The target was competence protein TfoX, or possibly one domain of it.

Target sequence: MKLSELPNIGKTLEQKLLNAGITSHEQLSETGAENTFLRLEIEDESACYNMLCALEGAIQGIRWHQLSKERKDELKEFLRLKRM

Starting nanobody, numbered sequentially rather than by an antibody scheme: QVQLVETGGGLVQTGGSLRLSCKASGRGFEIDIAGWFRQAPGKERDFVAKILWSGSGTTYADSVKGRFTISRDNASNMVYLLMNNLKPEDTAVYYCAALVEGPDSEGNQRWKVYWGQGTQVTVSS

Modelled complex:
């Protein structure tokens, strides 16, 4: 199954994941959203949160807006501490 | 599960010093980043300082640079905040925070921030 067939992952993000050595849903799930995001080295702060949510949703098999508030808050706190 | 407990707060005069301590305890955890935040009455919680657990870097809010020093002790899982030249504006509840990486209850890699209960620092004129 191609990464771009997962929710929230388009062709551009799929190519970034492939370039970072992530080639399957299983590998994406094992790596996790936070570690995958760190591997991609995205600098735009607003795009960083959106990408984190996209990755997490893809791992769970849901659209990013369906993520729980608790998980969204965890991703925000992760990003805040990592980027400050 | 990780628990953070702050100590060392109290009442101090302007120009004085305090050292806050934060003990992280629990099972099977690895700290990646630790930090201090503070919240004055009626205000939002503000960043104060953070330290990379590797020891490779520290970051400070502009309002505390040159006055506060964050440090950590890997062996004891302690985080410290040395506060010098304290001002009334530094009056707040100070919270310790830690970003921890590890498997969740289902074995998936997860990053989570834990918070302490806070310790009051009051700086009198």
């Amino acid at each position: 199954m191609k990464l771009s067939e997962l929710p929230n992952i388009g062709k551009t993000l799929e190519q970034k994941l492939l370039n970072a050595g992530i080639t399957s849903h299983e590998q994406l799930s094992e790596t996790g959203a936070e570690n995958t995001f760190l591997r991609l080295e995205i600098e735009d702060e607003s795009a960083c949160y959106n990408m984190l949510c996209a990755l997490e949703g893809a791992i769970q098999g849901i659209r990013w807006h369906q993520l729980s508030k608790e998980r969204k808050d965890e991703l925000k706190e992760f990003l805040r501490l990592k980027r400050m | 599960q990780v628990q953070l407990v702050e100590t060392g707060g109290g009442l101090v005069q302007t120009g004085g010093s305090l050292r806050l301590s934060c003990k992280a305890s629990g099972r099977g955890f690895e700290i990646d980043i630790a930090g201090w935040f503070r919240q004055a009455p009626g205000k939002e919680r503000d960043f104060v300082a953070k330290i990379l657990w590797s020891g490779s870097g520290t970051t400070y809010a502009d309002s505390v640079k040159g006055r506060f020093t964050i440090s950590r002790d890997n062996a004891s899982n302690m985080v410290y905040l040395l506060m010098n030249n304290l001002k009334p504006e530094d009056t707040a509840v100070y919270y310790c925070a830690a970003l921890v990486e590890g498997p969740d209850s289902e074995g998936n890699q997860r990053w989570k921030v834990y918070w302490g209960q806070g310790t009051q620092v009051t700086v009198s004129s």

Every structure and effect described here was computed, not measured.

## Design 1: position 113

Changing the binder's valine 113 to leucine was predicted to be strongly deleterious. In CDR3 of the incumbent, the best design so far, Val113 lay against the target's Glu77 and Leu81. The variant could not be placed reliably, perhaps because leucine was too long for that space.

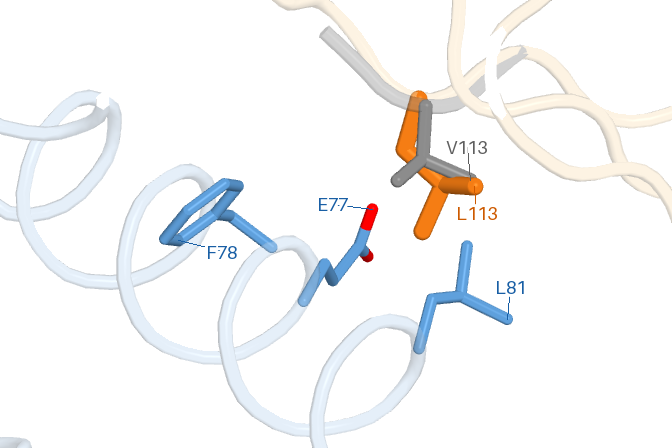
Valine 113 to leucine overlaid on the incumbent's pose near Glu77, Phe78 and Leu81, with the old side chain gray, the new orange and target residues blue. Here and below, any dashes link polar atoms that lie close in one sampled model; the text follows the consensus of the predictions, so the two can differ.

## Design 2: positions 32, 50, 99 and 112

Aspartate 32 to glutamine, lysine 50 to serine, leucine 99 to tryptophan and lysine 112 to asparagine together gave a large predicted loss. On the target, Asp32 (CDR1) had formed a salt bridge with Lys82, Lys50 (CDR2) had hydrogen-bonded to the Leu81 and Met84 backbone, and Leu99 (CDR3) had covered Phe78 and Leu81. No dependable pose emerged, and no single edit could be blamed.

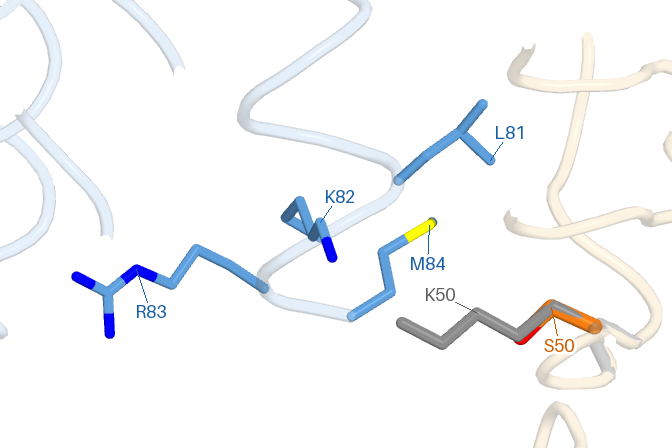
Lysine 50 to serine, overlaid near target residues Leu81 to Met84.

## Design 3: position 101

With glutamate 101 to leucine, predicted binding was much weaker. Glu101 in CDR3 had hydrogen-bonded to the target's Asn35. A leucine side chain cannot do that, which may explain why the binder's position became uncertain.

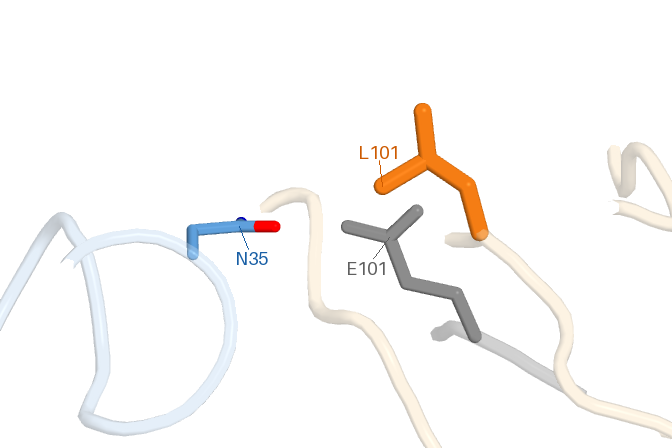
Glutamate 101 to leucine beside target Asn35.

## Design 4: position 33

Isoleucine 33 to valine produced a large predicted loss. Ile33 in CDR1 had rested on the target's Leu81 and Lys82. Valine is only one carbon smaller, yet no convincing complex formed, suggesting that this contact needed isoleucine's full reach.

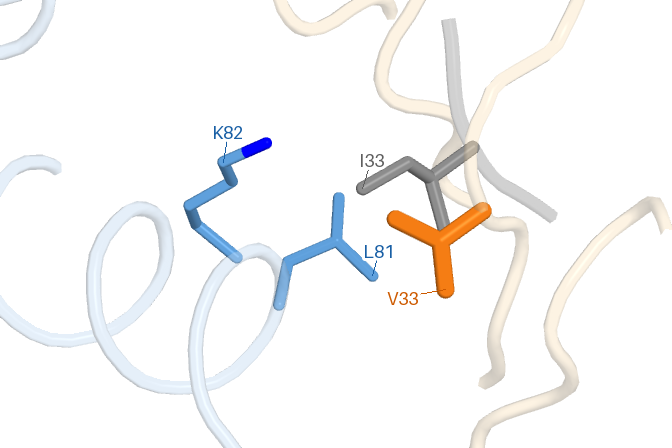
Isoleucine 33 to valine beside target Leu81 and Lys82.

## Design 5: positions 32, 99, 110 and 112

Combining aspartate 32 to glutamate, leucine 99 to aspartate, arginine 110 to asparagine and lysine 112 to proline was predicted to be highly deleterious. Arg110 in CDR3 had paired with the target's Glu74 while leaning on the like-charged Arg71. Removing its charge, or putting an acid against target Phe78, might account for the unresolved pose.

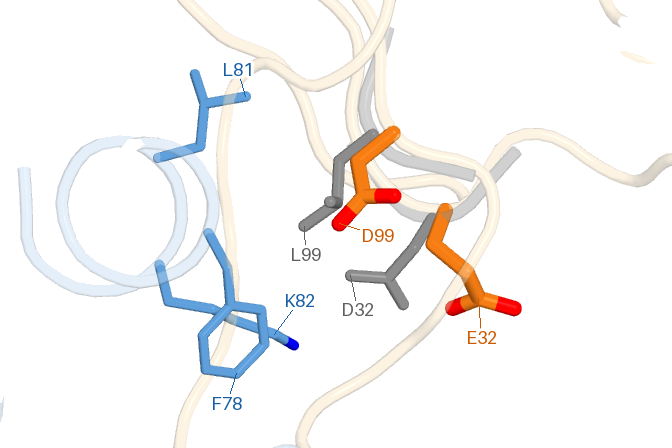
Aspartate 32 to glutamate and leucine 99 to aspartate, overlaid near target Phe78, Leu81 and Lys82.

## Design 6: positions 32, 59, 109 and 110

Predicted binding fell sharply with aspartate 32 to tyrosine, threonine 59 to leucine, glutamine 109 to valine and arginine 110 to proline. Thr59 and Gln109 had only grazed the target. The other edits removed the charges that paired with its Lys82 and Glu74, a likelier cause, though no trustworthy pose was available.

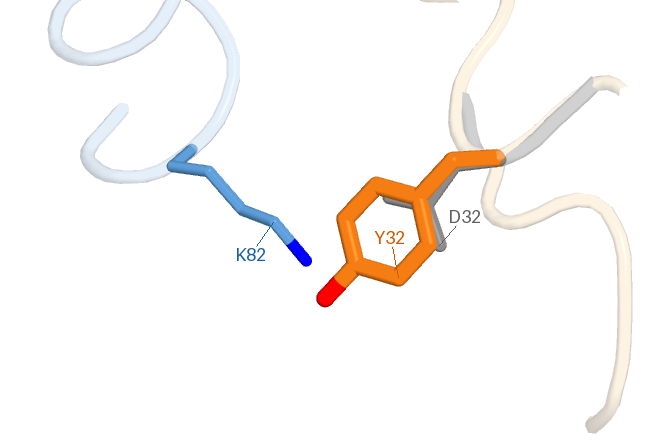
Aspartate 32 to tyrosine, overlaid near target Lys82.

## Design 7: positions 32, 110, 111 and 112

Aspartate 32 to glutamate, arginine 110 to isoleucine, tryptophan 111 to tyrosine and lysine 112 to arginine brought a large predicted loss. Trp111 in CDR3 had spanned the target's Glu34, Asn35, Leu38, Phe78 and Lys82, hydrogen-bonding to Asn35. Although most of these edits were conservative, the variant found no reliable placement.

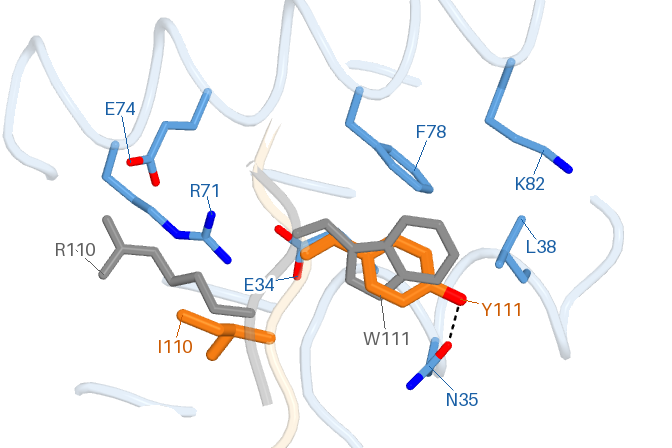
Tryptophan 111 to tyrosine and arginine 110 to isoleucine, with target residues including Asn35, Glu74 and Phe78.

## Design 8: position 112

Lysine 112 to isoleucine was predicted to be beneficial. Lys112 in CDR3 had only brushed the target's Glu74, whereas Ile112 settled against it. The binder's Trp111 gained a backbone hydrogen bond to target Glu34, while Leu99 lost touch with target Leu81. The branched residue may have seated the loop better. This design became the incumbent.

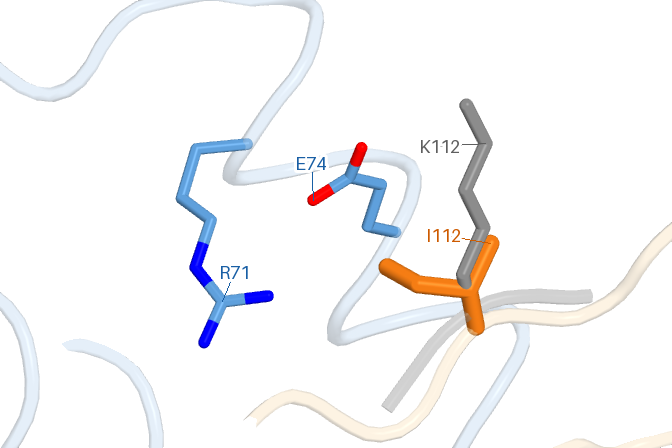
Lysine 112 to isoleucine beside target Arg71 and Glu74.

## Design 9: positions 50 and 111

Lysine 50 to methionine with tryptophan 111 to leucine left predicted binding far weaker. Methionine lacks the amine that had bonded to the target's backbone, and leucine lacks the ring that had lain against its Asn35 and Phe78. Either could explain the ill-defined complex.

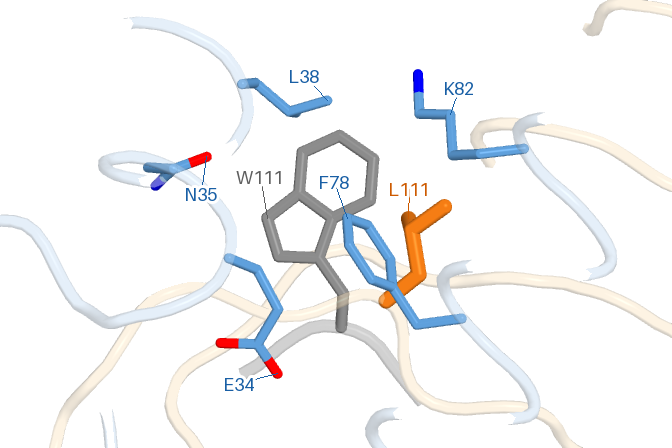
Tryptophan 111 to leucine, overlaid near target Glu34, Asn35, Leu38, Phe78 and Lys82.

## Design 10: position 113

Valine 113 to threonine was predicted to be neutral. Thr113 kept the contact with target Leu81 but not Glu77, and the binder's Leu99 regained Leu81. Threonine shares valine's size and branching, so shape seemed to matter more than polarity here. The incumbent kept valine.

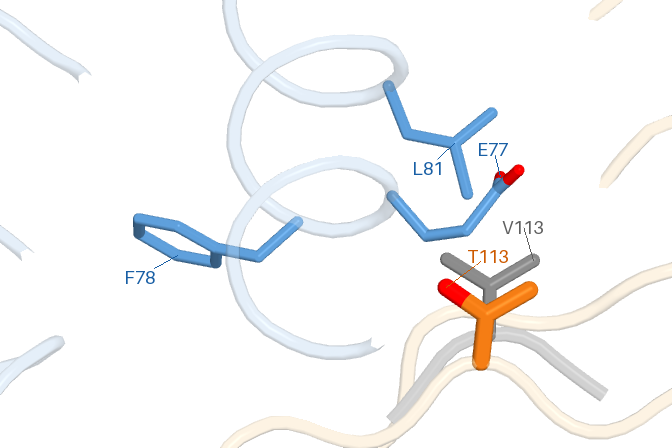
Valine 113 to threonine beside target Glu77, Phe78 and Leu81.

## Design 11: positions 101 and 113

Pairing glutamate 101 to threonine with valine 113 to asparagine caused a large predicted loss. The pose was uncertain, but threonine was probably too short to reach target Asn35, and asparagine lacked valine's shape against target Glu77 and Leu81.

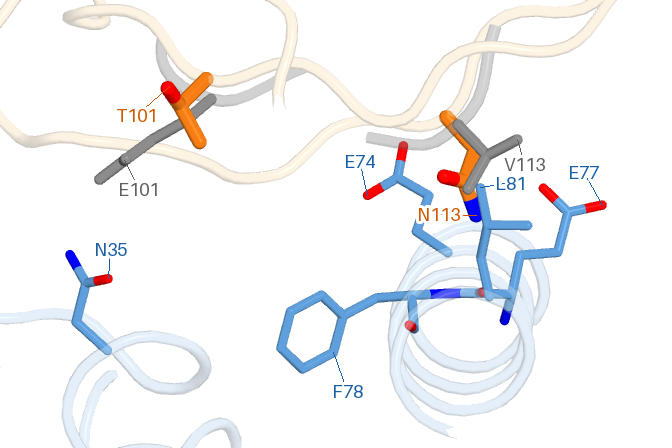
Valine 113 to asparagine and glutamate 101 to threonine, overlaid near target residues including Asn35, Glu77 and Leu81.

## Design 12: positions 101 and 112

Glutamate 101 to aspartate plus isoleucine 112 to valine was predicted to be strongly deleterious. Each side chain became one carbon shorter, and neither held a lasting contact: target Asn35 and Glu74, respectively, were released. The return of binder Leu99 to target Leu81 did not compensate. Preserving charge or hydrophobicity apparently was not enough without reach.

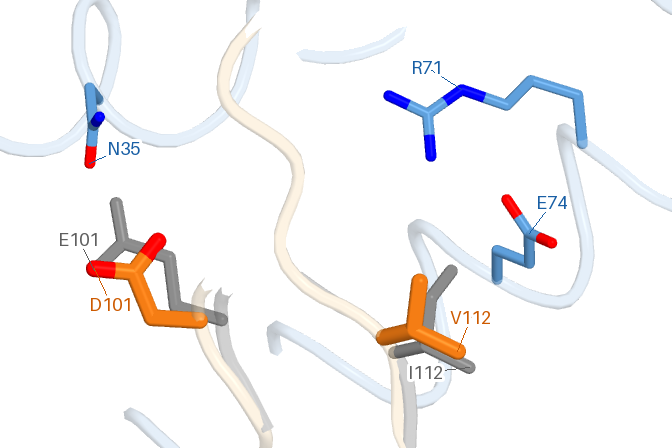
Isoleucine 112 to valine and glutamate 101 to aspartate, with target Asn35, Arg71 and Glu74.

## Design 13: positions 101 and 113

Predicted binding was weaker with glutamate 101 to isoleucine and valine 113 to alanine. Ile101 lost target Asn35, and Ala113 reached target Glu77 but not Leu81. Elsewhere, the binder's Leu99 gained Leu81, but its Ile33, Trp111 and Ile112 each lost an interaction, suggesting a broader loosening.

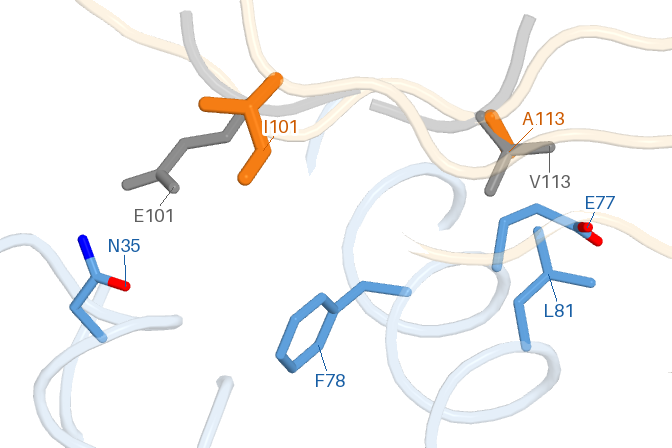
Valine 113 to alanine and glutamate 101 to isoleucine, with target Asn35, Glu77, Phe78 and Leu81.

## Design 14: positions 32, 33, 110 and 113

Aspartate 32 to glycine, isoleucine 33 to proline, arginine 110 to histidine and valine 113 to isoleucine amounted to a large predicted loss. The edits replaced the salt-bridge partners of target Lys82 and Glu74, along with two residues touching its Leu81. Without a credible pose, their effects could not be separated.

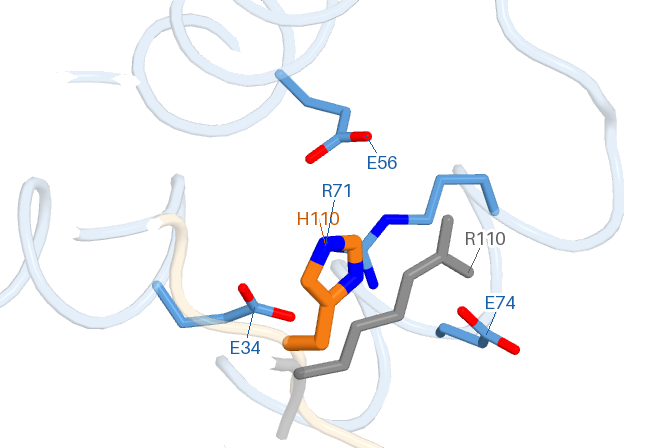
Arginine 110 to histidine, overlaid near target Glu34, Glu56, Arg71 and Glu74.

## Design 15: positions 109 and 111

Glutamine 109 to proline with tryptophan 111 to phenylalanine yielded a large predicted gain. Gln109 in CDR3 had skimmed target Glu34, whereas Pro109 lay against target Glu30 and Thr31, and the binder's Asn108 reached target Ser29. Phe111 retained the target's Glu34, Asn35 and Phe78 and the backbone bond, giving up Leu38, Lys82 and the hydrogen bond to Asn35. A stiffer loop and smaller ring may have fitted better, but neither edit was tested alone. This became the incumbent.

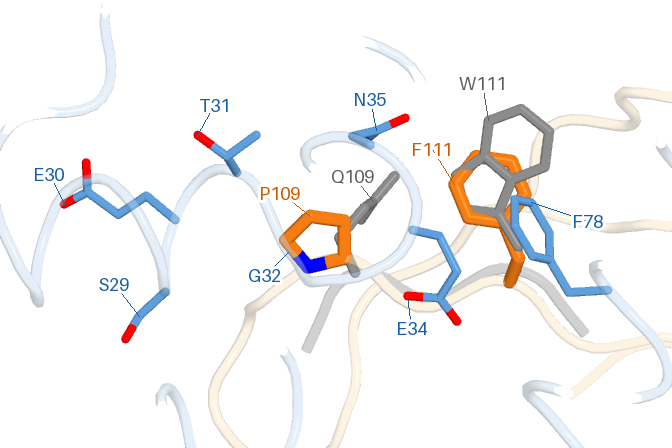
Tryptophan 111 to phenylalanine and glutamine 109 to proline, with target residues including Glu30, Thr31, Asn35 and Phe78.

## Design 16: positions 33 and 50

Isoleucine 33 to valine and lysine 50 to glutamate made predicted binding much weaker, with no clear pose. Val33 had already been damaging alone. Glutamate also cannot donate the hydrogen bonds that Lys50 had made to the target's backbone at Leu81 and Met84.

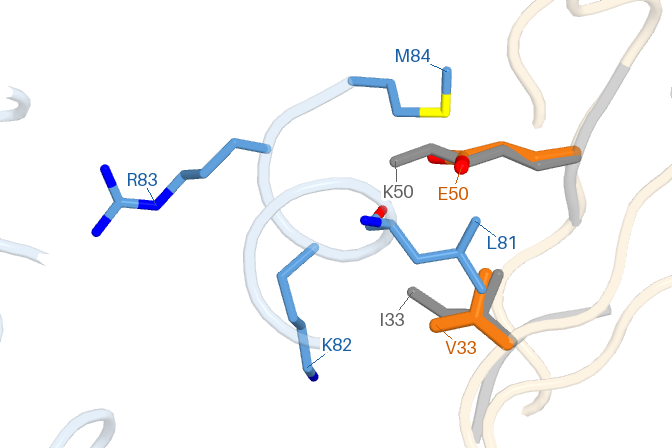
Lysine 50 to glutamate and isoleucine 33 to valine, overlaid near target residues Leu81 to Met84.

## Design 17: positions 101, 111, 112 and 113

Glutamate 101 to glutamine, phenylalanine 111 to arginine, isoleucine 112 to tyrosine and valine 113 to isoleucine were together predicted to be severely deleterious. The complex was not reliably modelled. Exchanging the ring beside target Phe78 for a charge, or crowding target Leu81, may have contributed.

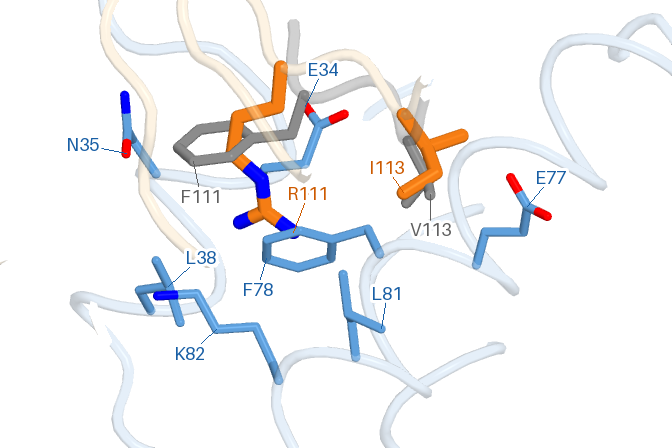
Phenylalanine 111 to arginine and valine 113 to isoleucine, overlaid near target residues including Asn35, Phe78 and Leu81.

## Design 18: positions 52, 103, 108 and 112

With leucine 52 to glutamate, proline 103 to arginine, asparagine 108 to tyrosine and isoleucine 112 to lysine, predicted binding was stronger. Positions 52 and 103 made no persistent target contact before or after. Tyr108 covered target Glu30 as well as Ser29, and the restored Lys112 now formed a salt bridge with target Glu74, perhaps because the surrounding loop had changed. The binder's Lys50 added a hydrogen bond to the target's Lys82 backbone, while Pro109 lost target Glu30 and Arg110 lost a salt bridge to target Glu56. No edit could be credited alone, and all were kept.

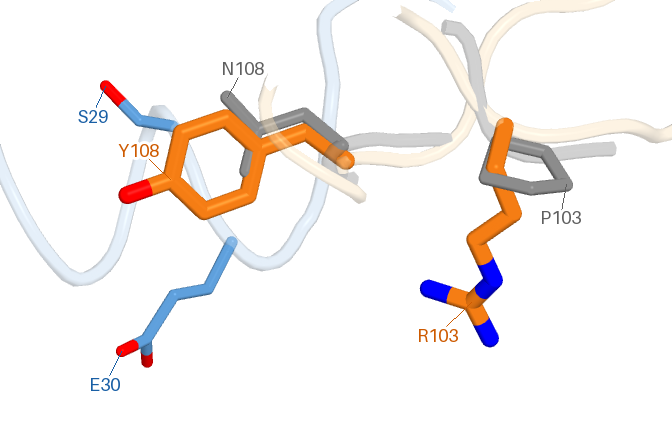
Asparagine 108 to tyrosine and proline 103 to arginine, with target Ser29 and Glu30.

## What the predictions favored

Design 18 was the best overall, with a confidently modelled interface and far stronger predicted binding than the start. It carried Glu52, Arg103, Tyr108, Pro109 and Phe111.

Final sequence: QVQLVETGGGLVQTGGSLRLSCKASGRGFEIDIAGWFRQAPGKERDFVAKIEWSGSGTTYADSVKGRFTISRDNASNMVYLLMNNLKPEDTAVYYCAALVEGRDSEGYPRFKVYWGQGTQVTVSS

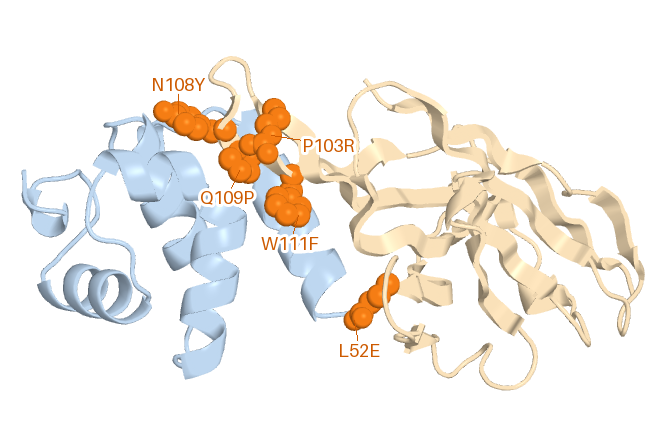
The final complex, with the target pale blue, the binder pale orange and side chains differing from the start as orange spheres.

Against the target's helical stretch from Glu74 to Lys82, the predictions favored closely sized hydrophobic residues: Ile33, Leu99 and Val113, with threonine tolerated at 113. The binder's framework Phe37 and Phe47 covered target Met84, and its Trp115 hydrogen-bonded to target Glu77. Phe111 supplied a ring between target Asn35 and Phe78, while Tyr108 and Pro109 extended the interface over target Ser29 to Thr31.

The favored polar pairings, binder first, were Asp32 with Lys82, Lys50 with the backbone near Met84, Glu101 with Asn35, and Arg110 and Lys112 with Glu74, although isoleucine also served at 112.

The predictions argued against shortening Ile33, lengthening Val113 or replacing Glu101. Every design that altered Asp32, Lys50, Leu99 or Arg110, or put a nonaromatic residue at 111, also fared far worse, though those edits were only tested in combination.